Substitutions in a nanobody against an Actinomycetota virulence factor domain

The target was a virulence factor domain-containing protein from Actinomycetota, possibly a single domain of it. Its site combined several strands with an adjoining helical region, offering both hydrophobic and charged side chains.

Target sequence: MSRRRTAELVVIWWRDIPAQVNAQLGRERHQIVLPERFQRAIDRAKRKAGITTAAADVAQWRRRSRPLTGDPAEAAAGEARRLEELYDRSRLARIAANGGHDPAGAESPHDTAPAASSPTPPSPEEIP

Starting nanobody: QVQLVESGGGLVQPGGSLRLSCAASGFTDDFYVEGWFRQDPGKEREFVAALLSFNGKTAYADSVKGRFTISRDNAKNTLYLQMNNPKPEDTAVYYCARNEWVGGPLEAEGFDYWGQGTQVTVSS

Co-folded model of the target and the binder:
Amino acid sequence: MSRRRTAELVVIWWRDIPAQVNAQLGRERHQIVLPERFQRAIDRAKRKAGITTAAADVAQWRRRSRPLTGDPAEAAAGEARRLEELYDRSRLARIAANGGHDPAGAESPHDTAPAASSPTPPSPEEIP
Amino acid sequence: QVQLVESGGGLVQPGGSLRLSCAASGFTDDFYVEGWFRQDPGKEREFVAALLSFNGKTAYADSVKGRFTISRDNAKNTLYLQMNNPKPEDTAVYYCARNEWVGGPLEAEGFDYWGQGTQVTVSS
């Protein structure tokens, strides 16, 4: 591990709705704001949840981060694309109608079990 | 190398005003939350106000809403707390704090960098 710093991939969420992806390694910085439909879903969720003050809004933002490998710009773009595909219009509409909370995920337009698709393998977690 | 330095504390009369400043230096991240906390002796630090860099949103504790205003001068890299109409219960050491990379919970545990504090005393 480098002693200087670890590159991070960070997704900024409003409750369960993603808003932007950030990647940083040293002075190299990449921010991708997700398409406007994500902000519209957040705005709708705020209304559904009765979040009418800036104080209540600010408290709902969440950070989720992980160490990244490879090029930060490519990692940020890949994560943004993944989130755009995972959170299609129908899923965003359901989350927004539920005040920004994603139901348990028992049913999703993307959960159809394709028989022949090459699955994206999950990264193995090897940290003891 | 990174540093937060508060100034502007002191004695103020109830109903008066005071402005606290927090000069930041050495930070290179454009994505952060800055905030003010305060602490009485023997008590935990209490959230006062926060400002999010990435969307400009602000938040206030109910006890100071309408009286205190958080703001930032980006050219001076300085965070402010304008304290209008202070009350004796606002007496405390005020701390400036920053959490890089995130908007998140507005709790002391969520902030990575802290100033040394500045005393504000509101005469009774």

Nothing was measured in a laboratory; every structure and outcome was a computed prediction. Numbering runs sequentially along each chain, without an antibody numbering scheme, and residues belong to the nanobody unless called the target's. Each mutant was built from, and compared with, the best design so far, called the current lead.

1. The first mutant carried Asp30Gln/Phe54Val. Asp30 in CDR1 had grazed target Arg29, while Phe54 in CDR2 had rested against target Ile12 and Trp61. Incorporating the pair was predicted to reduce affinity, and the starting design remained the current lead. The mutant could not be placed reliably on the target. Valine may have been too small to cover that hydrophobic patch, though the lost charge at position 30 could also have mattered.

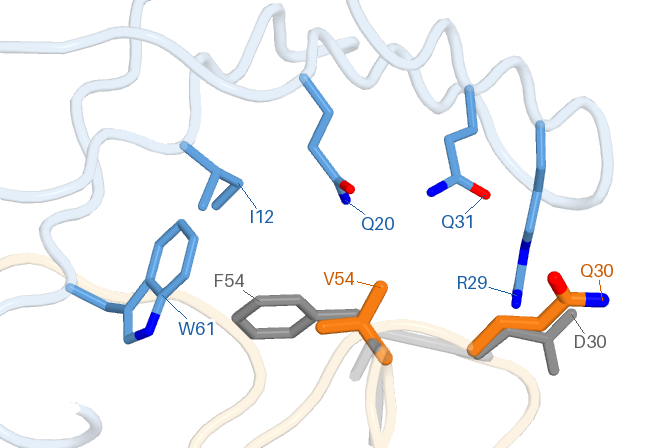
Asp30Gln/Phe54Val with target Ile12, Arg29 and Trp61, showing old side chains in gray, new ones in orange and target residues in blue. Only one of the repeated predictions is pictured each time, with dashes for its possible hydrogen bonds; some don't hold up in repeat predictions, and the text doesn't count them.

2. Thr58Met/Val102Glu/Gly104Ser changed CDR2 and CDR3. Thr58 had lightly touched target Ala54 and Val58, Val102 had leaned on target Arg63, and Gly104 had brushed target Trp61. Predicted binding improved, making this the current lead. The pose shifted, and Glu102 lay against target Arg63 and Arg64, while Met58 and Ser104 made only light contacts. The backbone of Phe31 also gained a hydrogen bond to target Arg63. A longer, acidic side chain plausibly suited the arginines, although its contribution was not isolated.

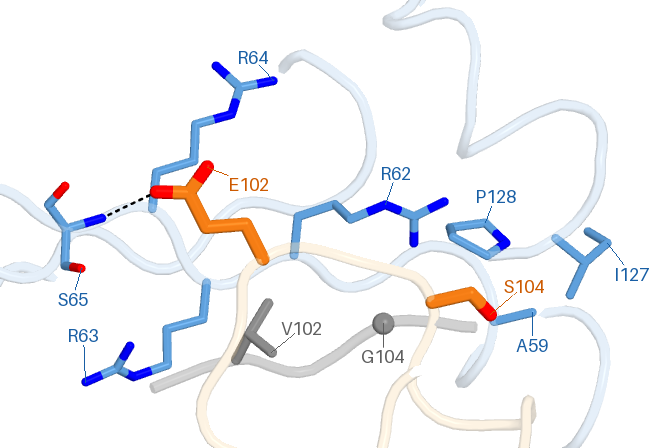
Val102Glu/Gly104Ser with target Ala59, Arg62, Arg63 and Arg64.

3. Tyr32Leu/Val33Ala replaced two CDR1 residues that had no steady contact with the target. Given these substitutions, the binder was predicted to bind far better, and it became the current lead. In a shifted pose, Leu32 nestled against target Trp61, Arg62 and Arg63, while Ala33 stayed out of contact. Asp30 moved its salt bridge from target Arg29 to target Arg63, displacing Asp29 as that partner. Leucine may have fitted this strand where the larger tyrosine could not, though Ala33 could have helped reshape the loop.

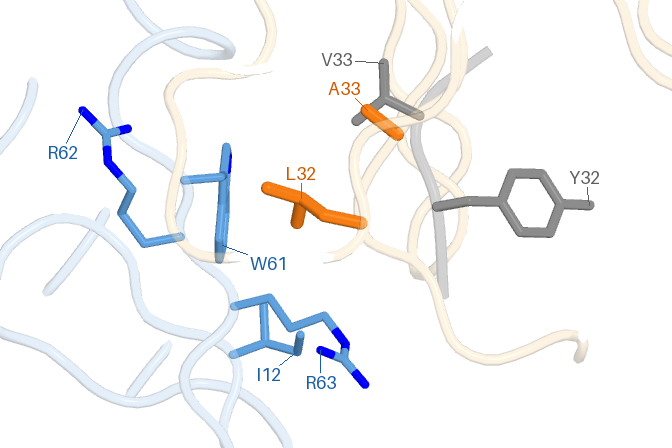
Tyr32Leu/Val33Ala with target Ile12, Trp61, Arg62 and Arg63.

4. Next came Leu52Pro/Ser104Asn/Pro105Ile. Leu52 had pressed against target Val58 and Trp61, Ser104 had skimmed target Ala59 and Arg62, and Pro105 had covered target Val58 and Ala59. With these in place, the modeled binder greatly underperformed the current lead and was dropped. No dependable pose emerged. Introducing one proline and removing another may have distorted both loops where they met the hydrophobic surface.

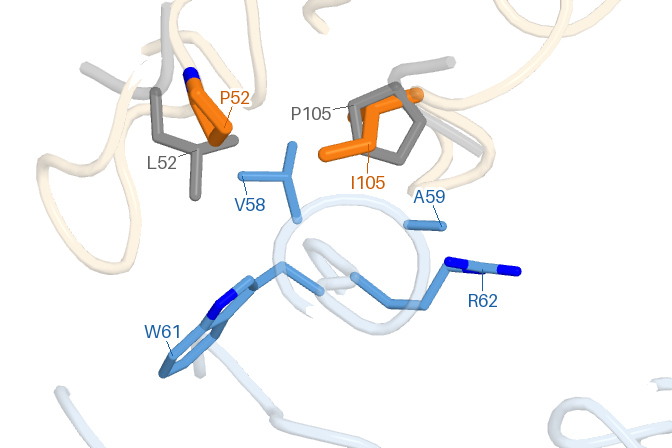
Leu52Pro/Pro105Ile with target Val58, Ala59, Trp61 and Arg62.

5. Asp29Gly/Phe31Tyr altered CDR1, where Asp29 had lain against target Arg29 and Phe31 had just reached target Arg63. Modeling suggested that the binder gained affinity, so it became the current lead. Both new residues made only faint contacts, but Thr28 gained a backbone hydrogen bond to target Gln24, and Asp30 a hydrogen bond to target Asn22. Glycine's flexibility may have let these neighbors settle onto the strand, though Tyr31 was not tested separately.

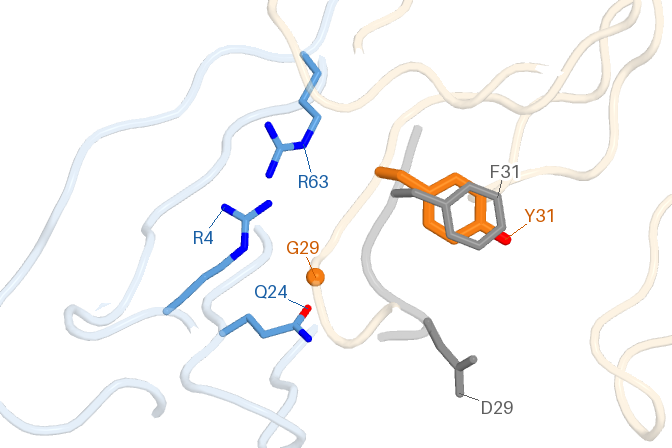
Asp29Gly/Phe31Tyr with target Arg4, Gln24 and Arg63.

6. Asp30Thr/Glu102Leu/Leu106Ile involved three interface residues. Asp30 had hydrogen-bonded to target Asn22, Gln24 and Arg63 and formed a salt bridge with the last. Glu102 had contacted target Arg64 and hydrogen-bonded to the backbone of target Ser65, while Leu106 had covered target Ala55, Val58 and Ala59. The substitutions probably impaired binding severely, according to the prediction, and were rejected. Thr30 bonded only to target Arg63, Leu102 had no steady contact, and Ile106 lost target Ala55. Removing two acids from an arginine-rich surface was a likely cause.

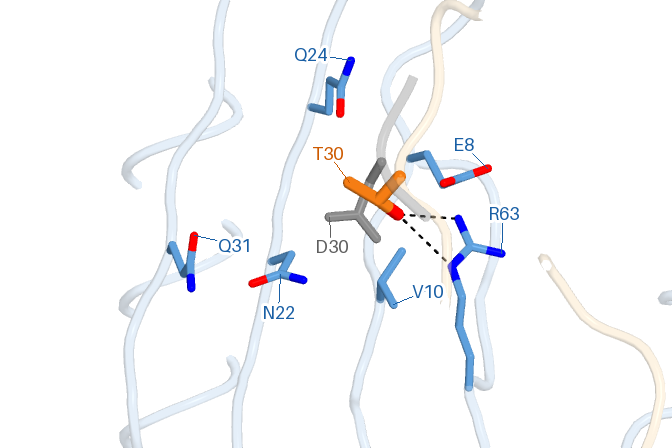
Asp30Thr with target Asn22, Gln24 and Arg63.

7. In Ala59Thr/Glu100Arg, the original alanine had sat against target Ala55 and Val58, and the glutamate had made a backbone hydrogen bond to target Arg63. Incorporating both was predicted to reduce affinity sharply, so neither was kept. Thr59 added contact with target Ala54 and a hydrogen bond to the backbone of target Ala55. Arg100 kept its backbone bond and formed a salt bridge with target Glu8, but brought positive charge close to target Arg63. Repulsion there, or crowding at position 59, may have outweighed the new bonds.

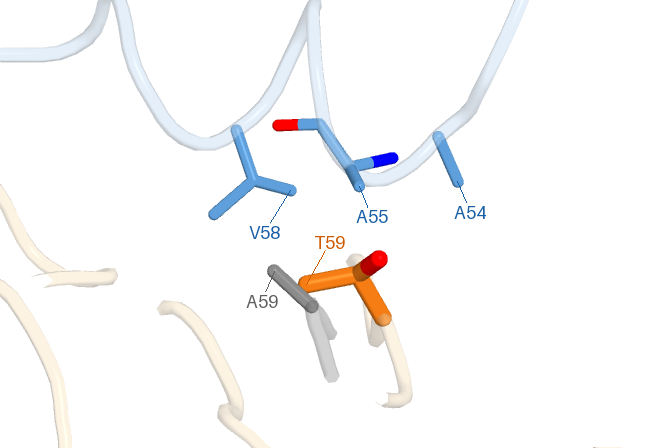
Ala59Thr with target Ala54, Ala55 and Val58.

8. Gly29Asp/Ala59Pro/Leu106Val followed. Gly29 had grazed target Gln24 and Arg29, while Ala59 and Leu106 had both met the target's helix at Ala55 and Val58. Predicted binding deteriorated greatly, and the current lead stood. The mutant had no reliable placement, leaving the cause uncertain. Proline could have disturbed the backbone, valine shortened a hydrophobic contact, and aspartate restricted CDR1.

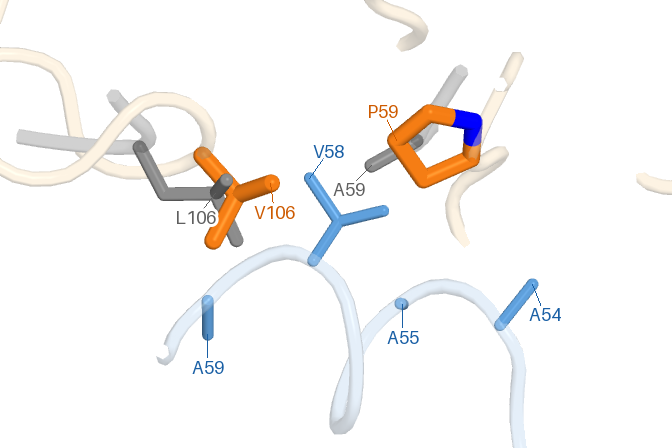
Ala59Pro/Leu106Val with target Ala54, Ala55, Val58 and Ala59.

9. Met58Thr restored the starting residue where methionine had only brushed target Ala54 and Val58. Given this substitution, the binder was expected to bind about as well, and Met58 was retained. The pose shifted, but threonine made the same light contacts. This suggested that methionine had contributed little to mutant 2.

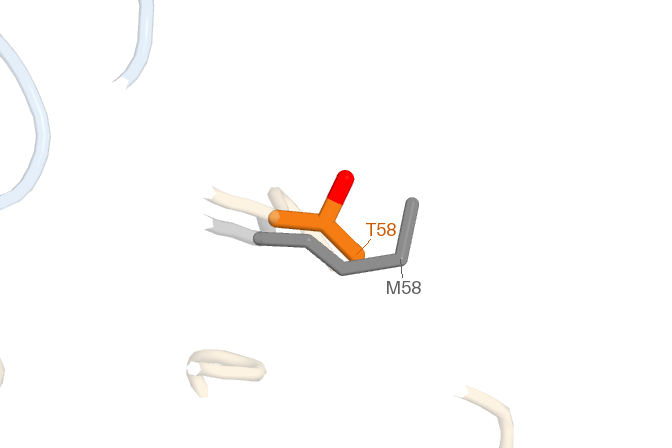
Met58Thr, with no target residue close enough to be drawn.

10. Thr28Val/Gly29Asp/Glu102Leu changed CDR1 and CDR3. Thr28 had contacted target Arg27 and made a backbone hydrogen bond to target Gln24, which Gly29 grazed; Glu102 had engaged target Arg64 and Ser65. The modeled mutant fell far short of the current lead and was discarded. In a shifted pose, Asp29 formed a salt bridge with target Arg5, but Val28 lost the bond to target Gln24. Leu102 still touched target Arg64 but could not hydrogen-bond to target Ser65. Those lost bonds may have cost more than the salt bridge supplied.

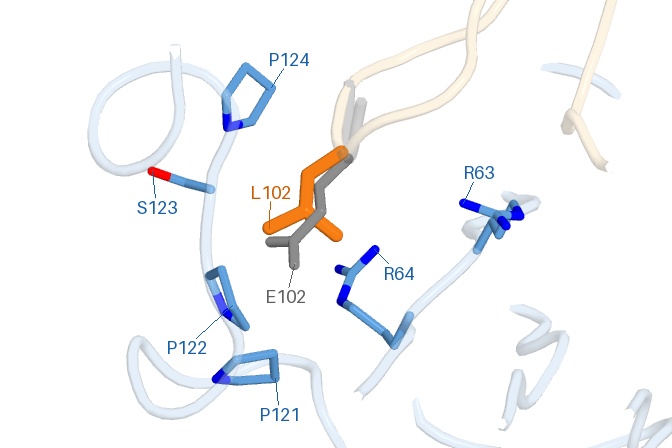
Glu102Leu with target Arg63, Arg64 and Pro121 through Pro124.

11. Glu102Tyr/Pro105Lys/Tyr113Ser lay entirely in CDR3. Glu102 had engaged target Arg64 and Ser65, Pro105 had rested on target Val58, and Tyr113 had no steady contact. Modeling suggested a large loss of affinity, so the current lead was kept. The pose moved, leaving Tyr102 just touching target Ala113 and Lys105 just touching target Ala59. Thr28 and Glu100 also lost their backbone hydrogen bonds. Removing an acid and adding a lysine probably suited this basic surface poorly.

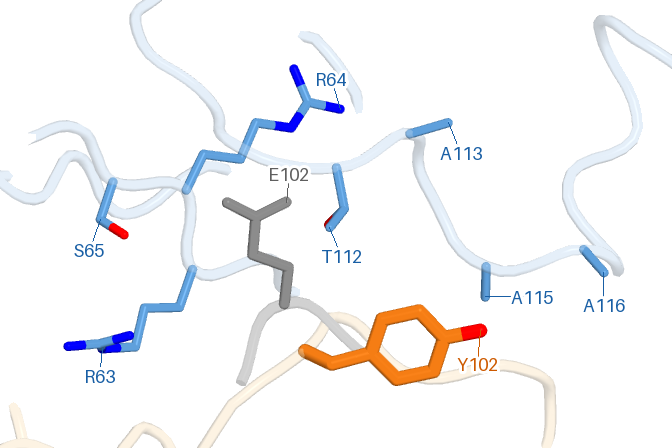
Glu102Tyr with target Arg63, Arg64, Ser65 and Ala113.

12. Phe111Ala/Tyr113Phe changed two CDR3 aromatics without steady target contacts. The prediction was that this probably impaired binding, and it was not adopted. Neither replacement engaged the target, yet Asp30 lost its salt bridge with target Arg63 and its packing against target Asn22. The effect was presumably indirect, perhaps through weaker support for the loops.

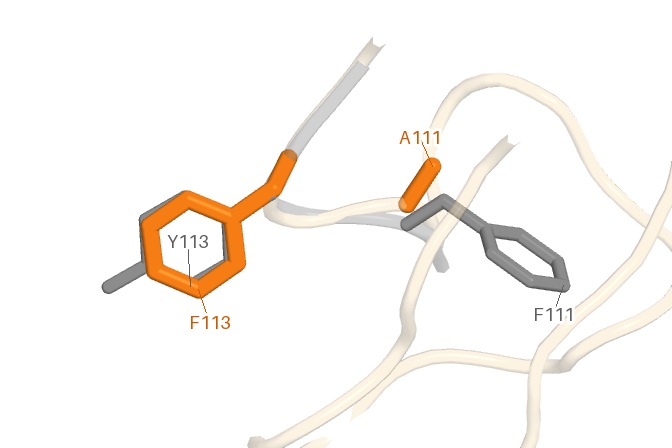
Phe111Ala/Tyr113Phe, with no target residue close enough to be drawn.

13. Trp101Gly removed a large CDR3 side chain that by then only skimmed target Arg63. Incorporating it was predicted to boost affinity, and this mutant became the current lead. Gly101 touched the same residue just as lightly, so contacts did not explain the gain. Less bulk or more flexibility may have eased the loop's fit.

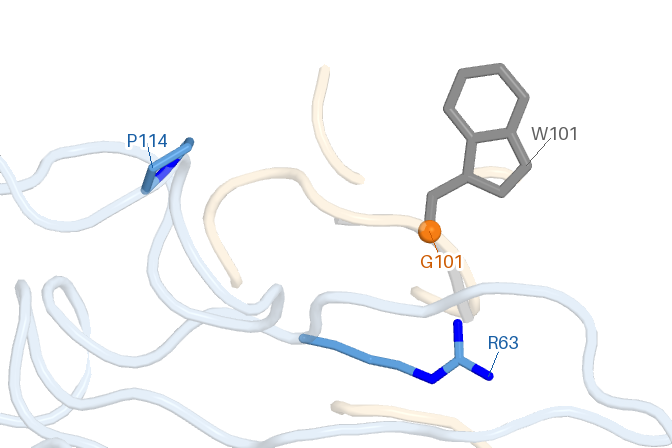
Trp101Gly with target Arg63 and Pro114.

14. Glu100Asp shortened an acidic residue whose backbone had hydrogen-bonded to target Arg63. Predicted binding remained comparable, and Glu100 was kept. Asp100 preserved the bond, while Leu106 gained packing against target Val58 and Asp30 lost some against target Arg63. With the charge and backbone bond intact, side-chain length apparently mattered little.

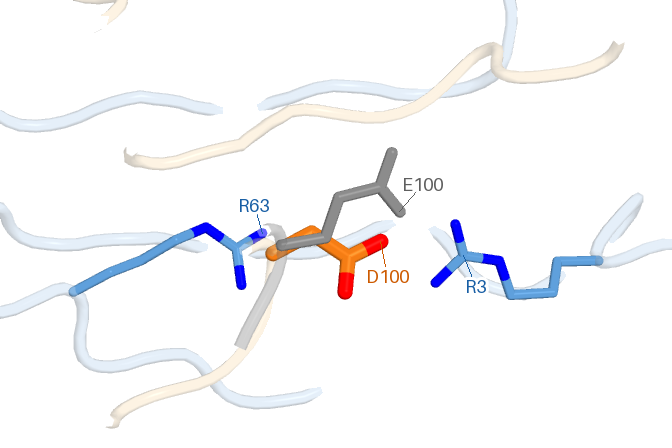
Glu100Asp with target Arg3 and Arg63.

15. Asn55His/Ser104Asp replaced two peripheral residues, Asn55 having grazed target Trp61, and Ser104 target Ala59 and Arg62. Given this pair, the binder was predicted to bind worse, and it was set aside. His55 lightly touched target Gln39, and Asp104 formed a salt bridge with target Arg62. The contacts did not explain the decline, though histidine's bulk or the cost of stripping water from aspartate might have contributed.

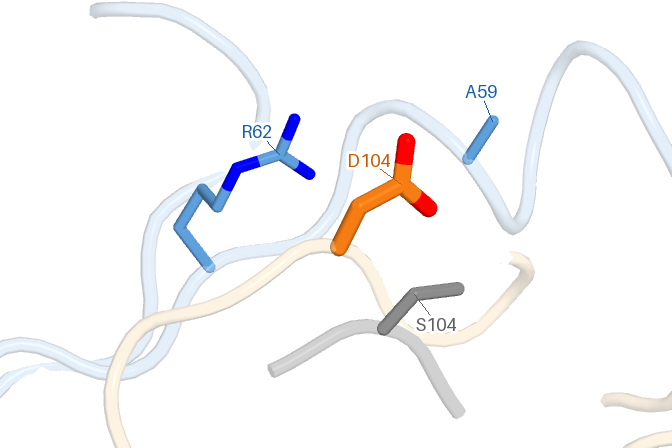
Ser104Asp with target Ala59 and Arg62.

The best design overall was mutant 13, carrying Asp29Gly/Phe31Tyr/Tyr32Leu/Val33Ala/Thr58Met/Trp101Gly/Val102Glu/Gly104Ser. It was predicted to bind far better than the starting nanobody, with a confidently modeled interface.

Final nanobody: QVQLVESGGGLVQPGGSLRLSCAASGFTGDYLAEGWFRQDPGKEREFVAALLSFNGKMAYADSVKGRFTISRDNAKNTLYLQMNNPKPEDTAVYYCARNEGEGSPLEAEGFDYWGQGTQVTVSS

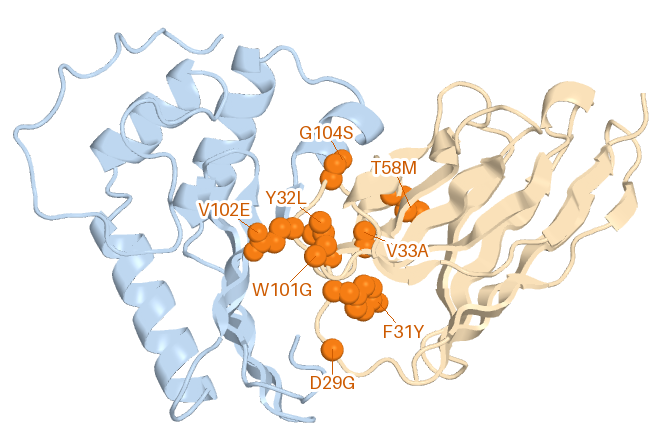
The whole final complex, with the target in pale blue, the nanobody in pale orange and side chains that differ from the start as orange spheres.

The predictions favored hydrophobic side chains around target Trp61, supplied by Leu32, Leu52 and Phe54. They also favored a close nonpolar fit to the helix at target Ala55, Val58 and Ala59, supplied by the nanobody's Ala59, Pro105 and Leu106. Lys57 maintained a salt bridge with target Asp57.

Along the strands, the predictions favored acids: Asp30 bonding to target Asn22 and Arg63, and Glu102 lying against target Arg63 and Arg64 while bonding to the backbone of target Ser65. Backbone hydrogen bonds from positions 28, 30 and 100 completed the network. Glycine was favored at 101 and, alongside Tyr31, at 29, whereas position 58 accepted methionine or threonine, and position 100 either acid.

The predictions disfavored combinations that removed the acids at 30 or 102, added positive charge at 100 or 105, put proline at 52 or 59, or shrank Phe54, Leu106 or Phe111, although none of those effects was isolated. A new salt bridge alone was a poor guide, since every mutant that gained one at a substituted position was predicted to bind worse.